Designing a nanobody against CzrA

The target is CzrA, an HTH-type transcriptional repressor from Bacillota.

Target sequence: MSVKKPHHHPNSPCLENLPFDAEVADRLAGIFKQVGDPTRLKIFWLLCQQEECVTNIAYLLDMSSPAISHHLKSLKLADLVESERKGKEMFYRPKSNKPARLLEKILSQTFE

Starting nanobody, numbered sequentially along the chain: QVQLQESGGGLVQPGGSLRLSCAASGSTFRPFKMGWYRQAPGKQREQVATILVLGDTDYADSVKGRFTISRDNAKNTVYLQMNSLKPEDTAVYYCNAGTPPLGAPVTQSWGQGTQVTVSS

Backbone model:
Amino acid sequence: MSVKKPHHHPNSPCLENLPFDAEVADRLAGIFKQVGDPTRLKIFWLLCQQEECVTNIAYLLDMSSPAISHHLKSLKLADLVESERKGKEMFYRPKSNKPARLLEKILSQTFE
Amino acid sequence: QVQLQESGGGLVQPGGSLRLSCAASGSTFRPFKMGWYRQAPGKQREQVATILVLGDTDYADSVKGRFTISRDNAKNTVYLQMNSLKPEDTAVYYCNAGTPPLGAPVTQSWGQGTQVTVSS
Repeated sequence: MSVKKPHHHPNSPCLENLPFDAEVADRLAGIFKQVGDPTRLKIFWLLCQQEECVTNIAYLLDMSSPAISHHLKSLKLADLVESERKGKEMFYRPKSNKPARLLEKILSQTFE
Repeated sequence: QVQLQESGGGLVQPGGSLRLSCAASGSTFRPFKMGWYRQAPGKQREQVATILVLGDTDYADSVKGRFTISRDNAKNTVYLQMNSLKPEDTAVYYCNAGTPPLGAPVTQSWGQGTQVTVSS
């Protein structure tokens, strides 16, 4: 069954399905909102180069640990980073899922 | 400054295989991109394959399906598995690594090269 449209145009072919998945679009928009922040982009790129704890990230970016922790929580909720306790420290690293790989590729090409 | 050490080159018959390795040292940050380039006599150096930290790869059309790039981030080492080798693959193969962290100019580091010769 073709997708009905309110206007019929002679050169407008029928669609089998809508060209989008609403759930995918919502998820992707959420990711873009998180990475549309210069600090979170810096954190993500740093973590691609080196796994780190909150204290070290804060030092490297000249920011407070609570501010960095907030950004990391946002990145984690966006499924772009993950954490692991190693002894007394919580370390963060990027995930290797499709969104993270795409973000890395964009950043690598921008900084080349 | 990042130092790169290649190994694994040699003489091989057409249809044969070789595995190149390249280890990066001398930096506290992981190179964001590592890869292989090659230069045949009288030709310009060309990209063969590159790989990013999270595994994204890019291959020259001439090697797709025959060569596989991979990396071990814990060892800062990149590998090139070369299968179904052809005489036109004969070249010096150079390892390349791109650094930096954010906020620094990108620098490219090159290895000394390793000879791959495909000949009957």

All structures and binding effects below are model predictions, and experiments might tell a different story.

1. Problem: The starting nanobody is our template. How does it respond to R30L+K33N+D56Y, across CDR1 and CDR2?

Solution: The calculation strongly disfavors this design. In the template, R30 hydrogen bonds to the backbone of the target's C48 and Q49, while K33 and D56 form salt bridges with the target's E112 and K105. All three charges disappear, and the model cannot place the mutant reliably. No single mutation can take the blame.

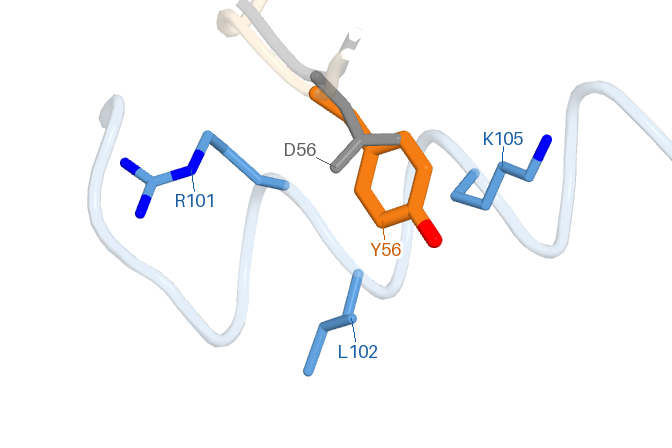
D56Y near the target's R101, L102 and K105, with the old side chain in gray, the new one in orange and target residues in blue. Throughout, dashed lines are the polar contacts of just the one model drawn; the discussion ignores those that don't recur across predictions.

2. Problem: What does D56Q do on its own?

Solution: It is predicted to diminish binding sharply. Glutamine is polar, but it is longer than aspartate and has no charge to pair with the target's K105. No dependable pose emerges, which suggests that the salt bridge helps hold CDR2 in place.

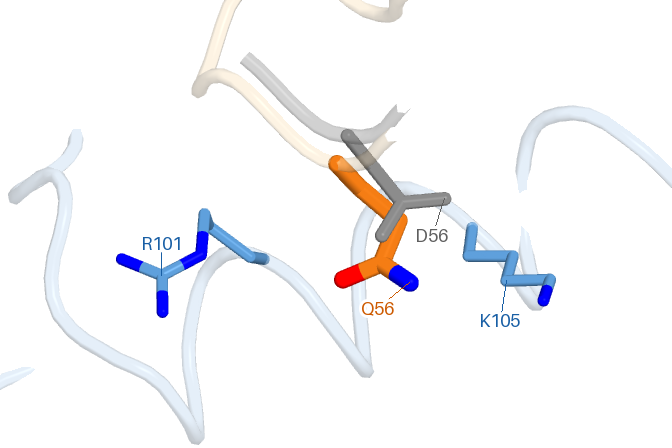
D56Q beside the target's R101 and K105.

3. Problem: How does L52I+G55P+P101I, in CDR2 and CDR3, fare?

Solution: The design is heavily disfavored by the calculation. The binder's L52 lies against the target's E104, K105 and S108, whereas its G55 and P101 only graze E104 and W45, respectively. Isoleucine branches closer to the backbone than leucine, and proline restricts a loop far more than glycine. Either could distort CDR2, but the mutant's placement is too uncertain to tell.

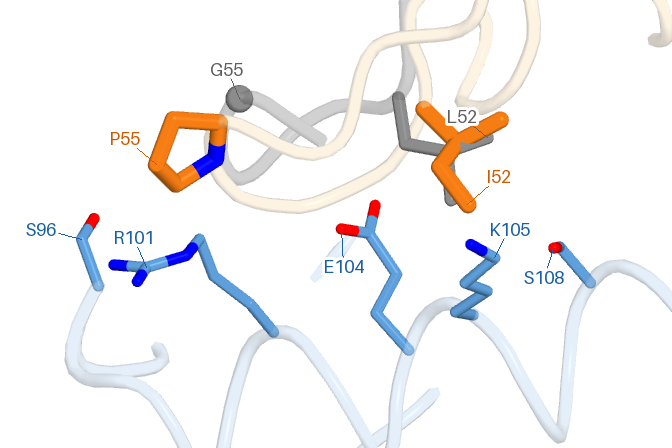
L52I and G55P laid onto the template's pose, with the target's R101, E104, K105 and S108.

4. Problem: What follows from P100A in CDR3?

Solution: This mutation is predicted to boost binding. The binder's P100 only brushes the target's W45 and Q49, but alanine rests against W45 and hydrogen bonds to both through its backbone. Removing the proline ring frees a backbone NH and loosens the loop, which probably lets it settle onto this helix. The design becomes the template.

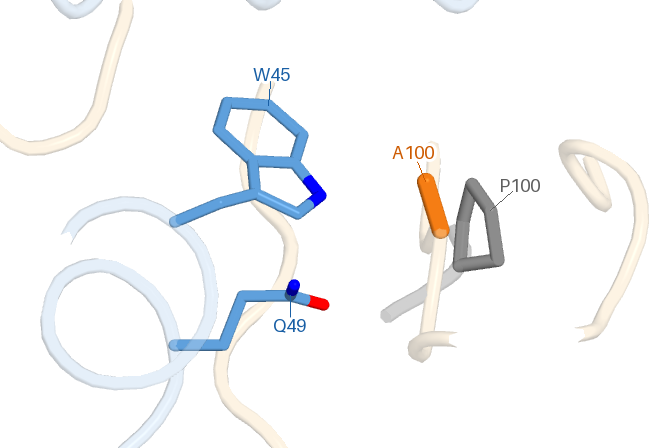
P100A with the target's W45 and Q49.

5. Problem: What happens with F32L+L52V, one mutation each in CDR1 and CDR2?

Solution: Predicted binding falls steeply. The template's F32 lies against the target's W45, S108 and E112, and its L52 also reaches S108. Both replacements are hydrophobic but smaller, so they may leave this shared surface poorly filled. The model finds no convincing arrangement for the pair.

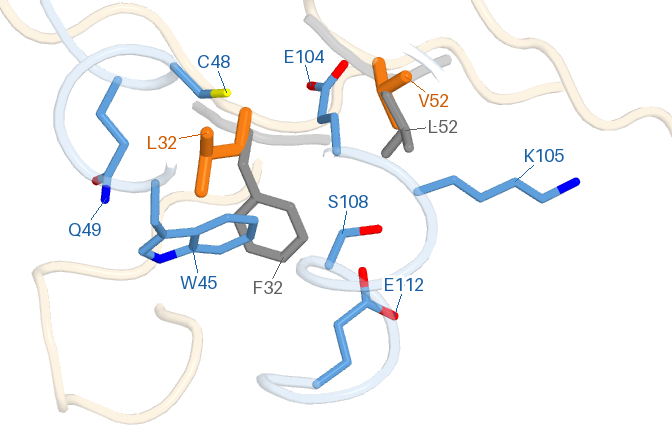
F32L and L52V among the target's W45, E104, K105, S108 and E112.

6. Problem: And if F32L comes with different partners, as F32L+G55K+D56E?

Solution: The calculation strongly disfavors this combination. L32 contacts the target's W45 and Q49 but misses S108 and E112. K55 finds no lasting partner, and the longer E56 pairs with the target's R101 instead of K105. The binder's A100 also loses its bond to W45, and its L102 leaves the target's K42. Keeping an acid at 56 is not enough here.

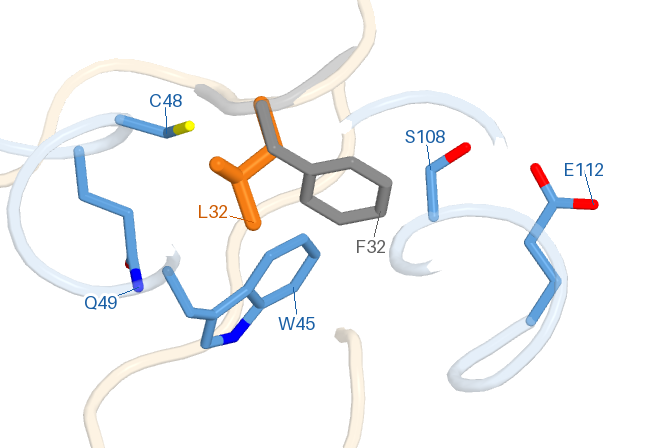
F32L near the target's W45, Q49, S108 and E112.

7. Problem: What is the effect of replacing two CDR3 glycines, with G98K+G103Y?

Solution: The pair is favored by the calculation. Neither glycine has a steady contact with the target. K98 now forms a salt bridge with the target's E112, and Y103 lightly touches its L60 and L61. The gain could come from these contacts or from a less floppy loop, and both mutations pass into the template.

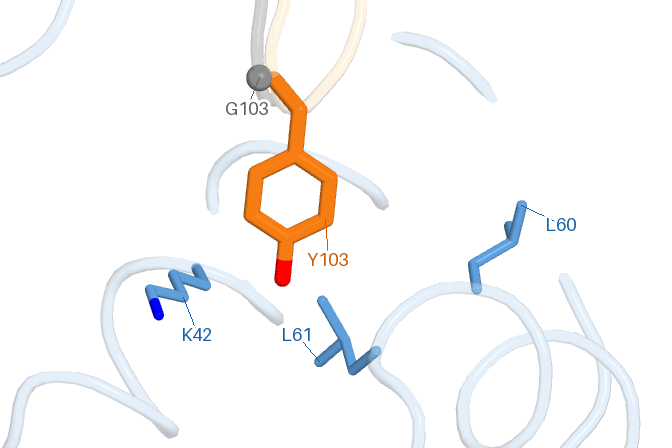
G103Y with the target's K42, L60 and L61.

8. Problem: How does F32N+L52N+A100I, with one mutation in each CDR, compare?

Solution: It is predicted to diminish binding greatly, despite several new contacts. N32 hydrogen bonds to the target's Q49, N52 bonds to E104, and I100 spreads across W45, S108, F111 and E112. However, positions 32 and 52 both lose S108, the binder's K33 loses its salt bridge, and the backbones of its V53 and L54 release E104. The new contacts apparently cannot replace the original fit.

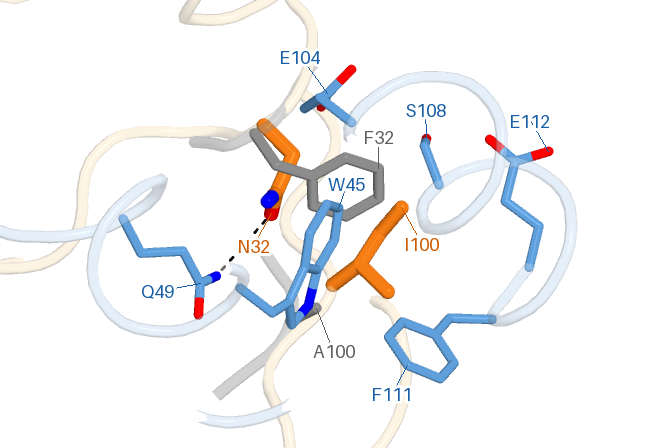
A100I and F32N with the target's W45, Q49, S108, F111 and E112.

9. Problem: What comes of V53T+T57A+P105T, in CDR2 and CDR3?

Solution: The calculation favors this design, making it the new template. Threonine is shaped much like valine, so T53 keeps the contact with the target's C48 and the backbone bond to E104, while its hydroxyl adds another bond to E104. Binder positions 57 and 105 make no steady target contact before or after. Elsewhere, Y103 settles against the target's F111, while K98 loses its salt bridge and the binder's A100 packs less against W45. The hydroxyl is a plausible contributor, though it is not tested alone.

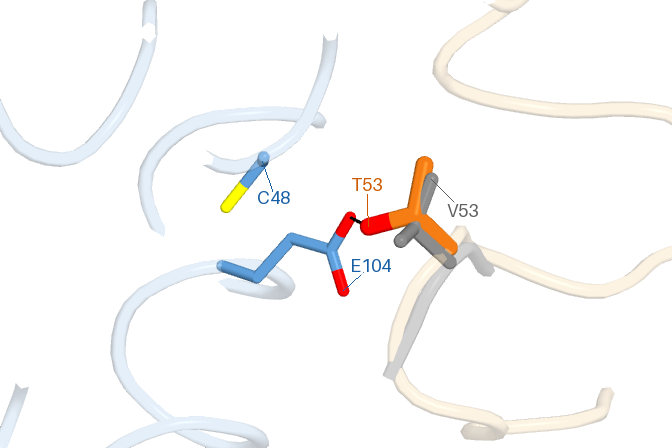
V53T with the target's C48 and E104.

10. Problem: What does a long, charged side chain do in CDR3, with A100R?

Solution: A large drop in binding is predicted. R100 keeps the backbone bonds to the target's W45 and Q49 and reaches F111, lying against it and bonding to its backbone. Meanwhile, the binder's Y103 and V106 both lose F111, and F32 shifts from Q49 toward E112. Arginine seems to displace useful neighbors, and the return of K98's salt bridge does not compensate.

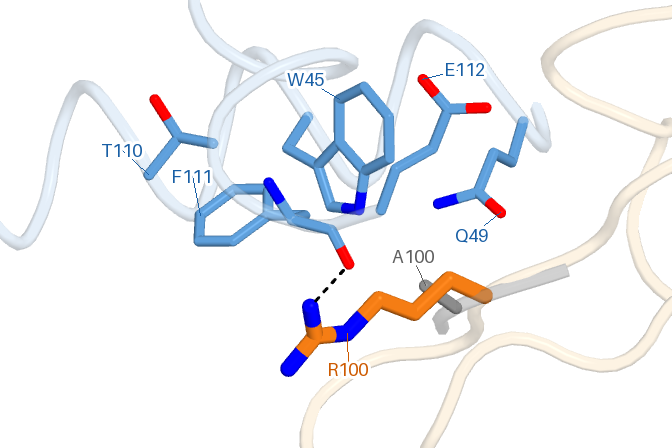
A100R with the target's W45, Q49, F111 and E112.

11. Problem: How does CDR1 respond to T28V+R30S?

Solution: These mutations are disfavored by the calculation. Binder position 28 only skims the target's Q50 in either form. S30 retains the backbone bond and packing with the target's Q49 but loses arginine's hydrogen bond to the C48 backbone. Serine is probably too short to reach it, although T28V may also contribute.

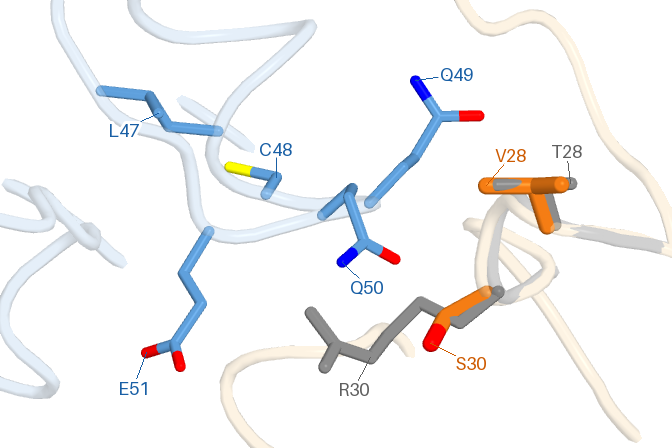
R30S and T28V beside the target's C48, Q49 and Q50.

12. Problem: What happens when valine returns to CDR2 alongside a CDR3 mutation, in T53V+P101D?

Solution: The pair is predicted to diminish binding. V53 lacks the hydroxyl that bonds to the target's E104, and D101 gives up proline's slight contact with Q49. The binder's A100 loses both backbone bonds, and F32 leaves Q49. CDR3 picks up contacts with the target's L46, F111 and E112, so it appears to shift, and the cost cannot be assigned to the hydroxyl alone.

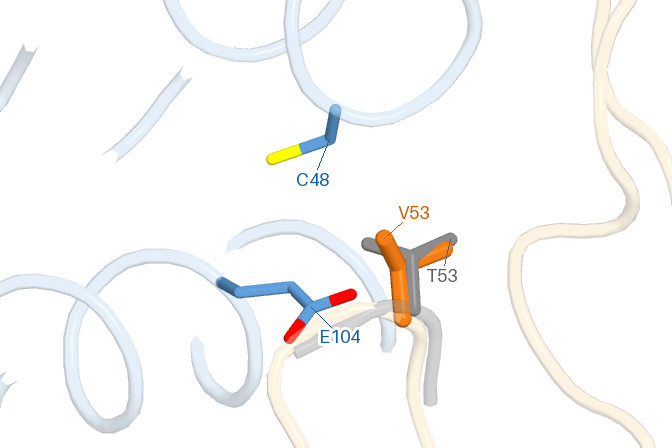
T53V with the target's C48 and E104.

13. Problem: What about F32S+L52K+V106R, spanning all three CDRs?

Solution: The calculation disfavors it by a wide margin. Three hydrophobic side chains become polar or charged: F32 on the target's W45, Q49 and S108, L52 on its E104, K105 and S108, and V106 on its F111. The complex has no trustworthy pose, plausibly because so much nonpolar packing goes at once.

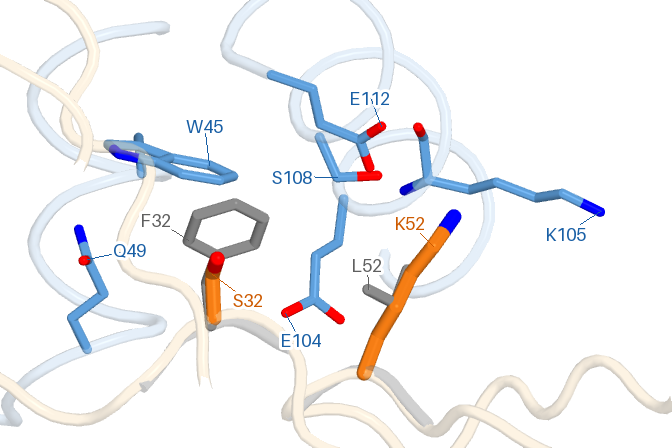
F32S and L52K laid onto the template's pose, with the target's W45, Q49, E104, K105 and S108.

14. Problem: Where does R30Q+D56P, in CDR1 and CDR2, lead?

Solution: Predicted binding is diminished. Like serine, Q30 holds on to the target's Q49 but misses the C48 backbone. P56 trades the salt bridge for packing against the target's R101 and K105. The penalty is smaller than for D56Q on an earlier template, so the complex can evidently form without that charge in some settings.

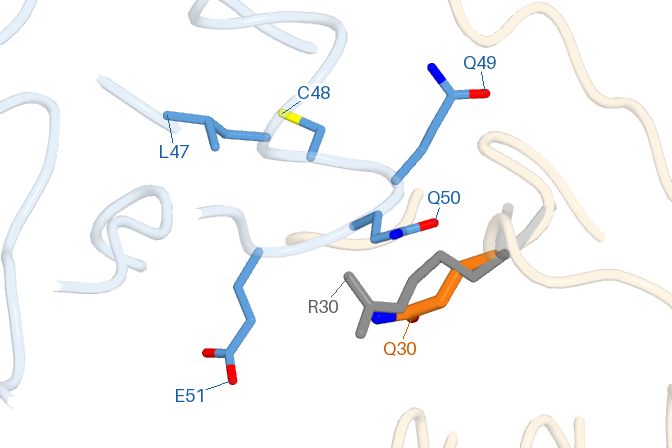
R30Q beside the target's C48, Q49 and Q50.

15. Problem: What does one added hydroxyl do in CDR1, with F29Y?

Solution: The mutation is disfavored by the calculation. F29 nestles against the target's L46, Q49 and Q50, while Y29 keeps only Q50, though the binder's K98 regains its salt bridge with E112. A polar tip probably sits poorly beside the nonpolar L46 and moves the ring away.

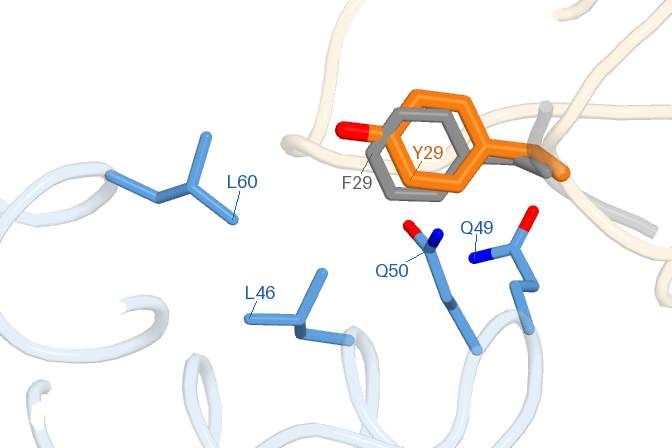
F29Y with the target's L46, Q49, Q50 and L60.

16. Problem: How does a positive charge fare in CDR1, with F32K?

Solution: It is predicted to diminish binding severely. K32 still touches the target's W45 and gains a salt bridge with E112, but loses Q49 and S108. The binder's F29 also leaves L46, Y103 leaves F111, and A100 drops its bond to W45. This single mutation suggests that the broad ring supports neighboring contacts as a flexible chain cannot.

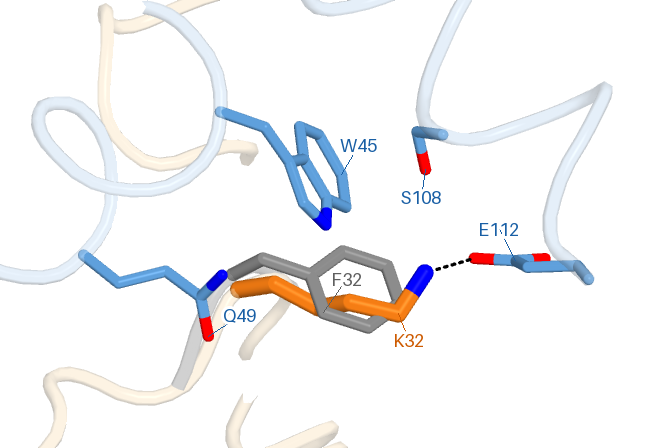
F32K with the target's W45, Q49, S108 and E112.

17. Problem: What results from R30K+L52N, in CDR1 and CDR2?

Solution: The calculation strongly disfavors the pair and gives no reliable pose. Lysine keeps the charge but lacks the branched hydrogen bonding group of arginine, which reaches the target's C48 backbone. Asparagine puts a polar amide where leucine meets the target's E104, K105 and S108. The two effects cannot be separated.

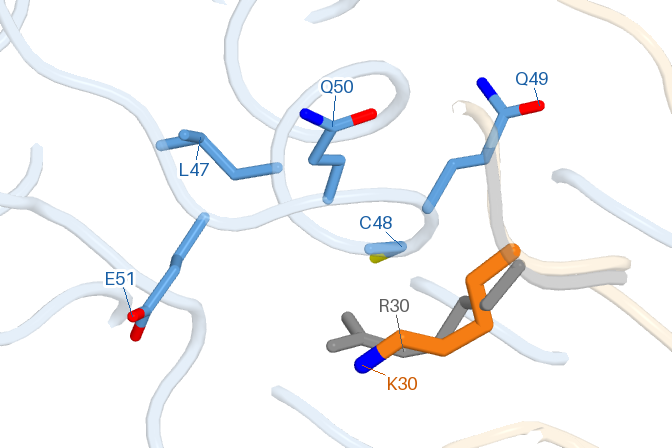
R30K beside the target's C48, Q49 and Q50.

The best design overall is design 9, which carries V53T+T57A+G98K+P100A+G103Y+P105T. It is predicted to bind far better than the starting nanobody, and its interface is modelled with confidence.

Final sequence: QVQLQESGGGLVQPGGSLRLSCAASGSTFRPFKMGWYRQAPGKQREQVATILTLGDADYADSVKGRFTISRDNAKNTVYLQMNSLKPEDTAVYYCNAKTAPLYATVTQSWGQGTQVTVSS

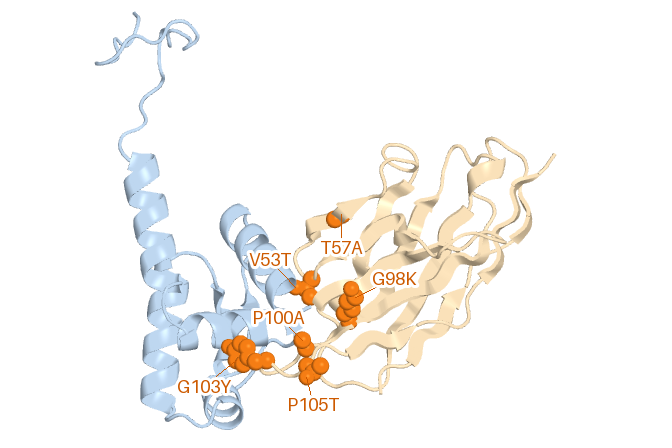
The whole final complex, with the target in pale blue, the binder in pale orange and the side chains that differ from the start as orange spheres.

What does CzrA want from a binder? The predictions favor covering two helical stretches of the target, W45 to Q49 and A100 to F111. The binder's F32 spans them and F29 packs beside the target's L46, and single mutations support phenylalanine at both. Leucine is preferred at binder position 52, although its replacements only come with other mutations. The binder's L54 lies against the target's P94, A100, R101 and E104, while Y103 and V106 cover its F111.

Around this packing, the predictions favor well-placed polar groups: the binder's R30 toward the C48 backbone, K33 toward E112, D56 toward K105, and the T53 hydroxyl and CDR2 backbone toward E104. At binder position 100, small alanine does best, with its backbone bonding to the target's W45 and Q49.

The changes to avoid, by these calculations, are smaller or polar residues at binder positions 32 and 52, a hydroxyl on F29, glutamine at 56 and bulk at 100. A new salt bridge or hydrogen bond does not appear to pay when it costs the packing around it.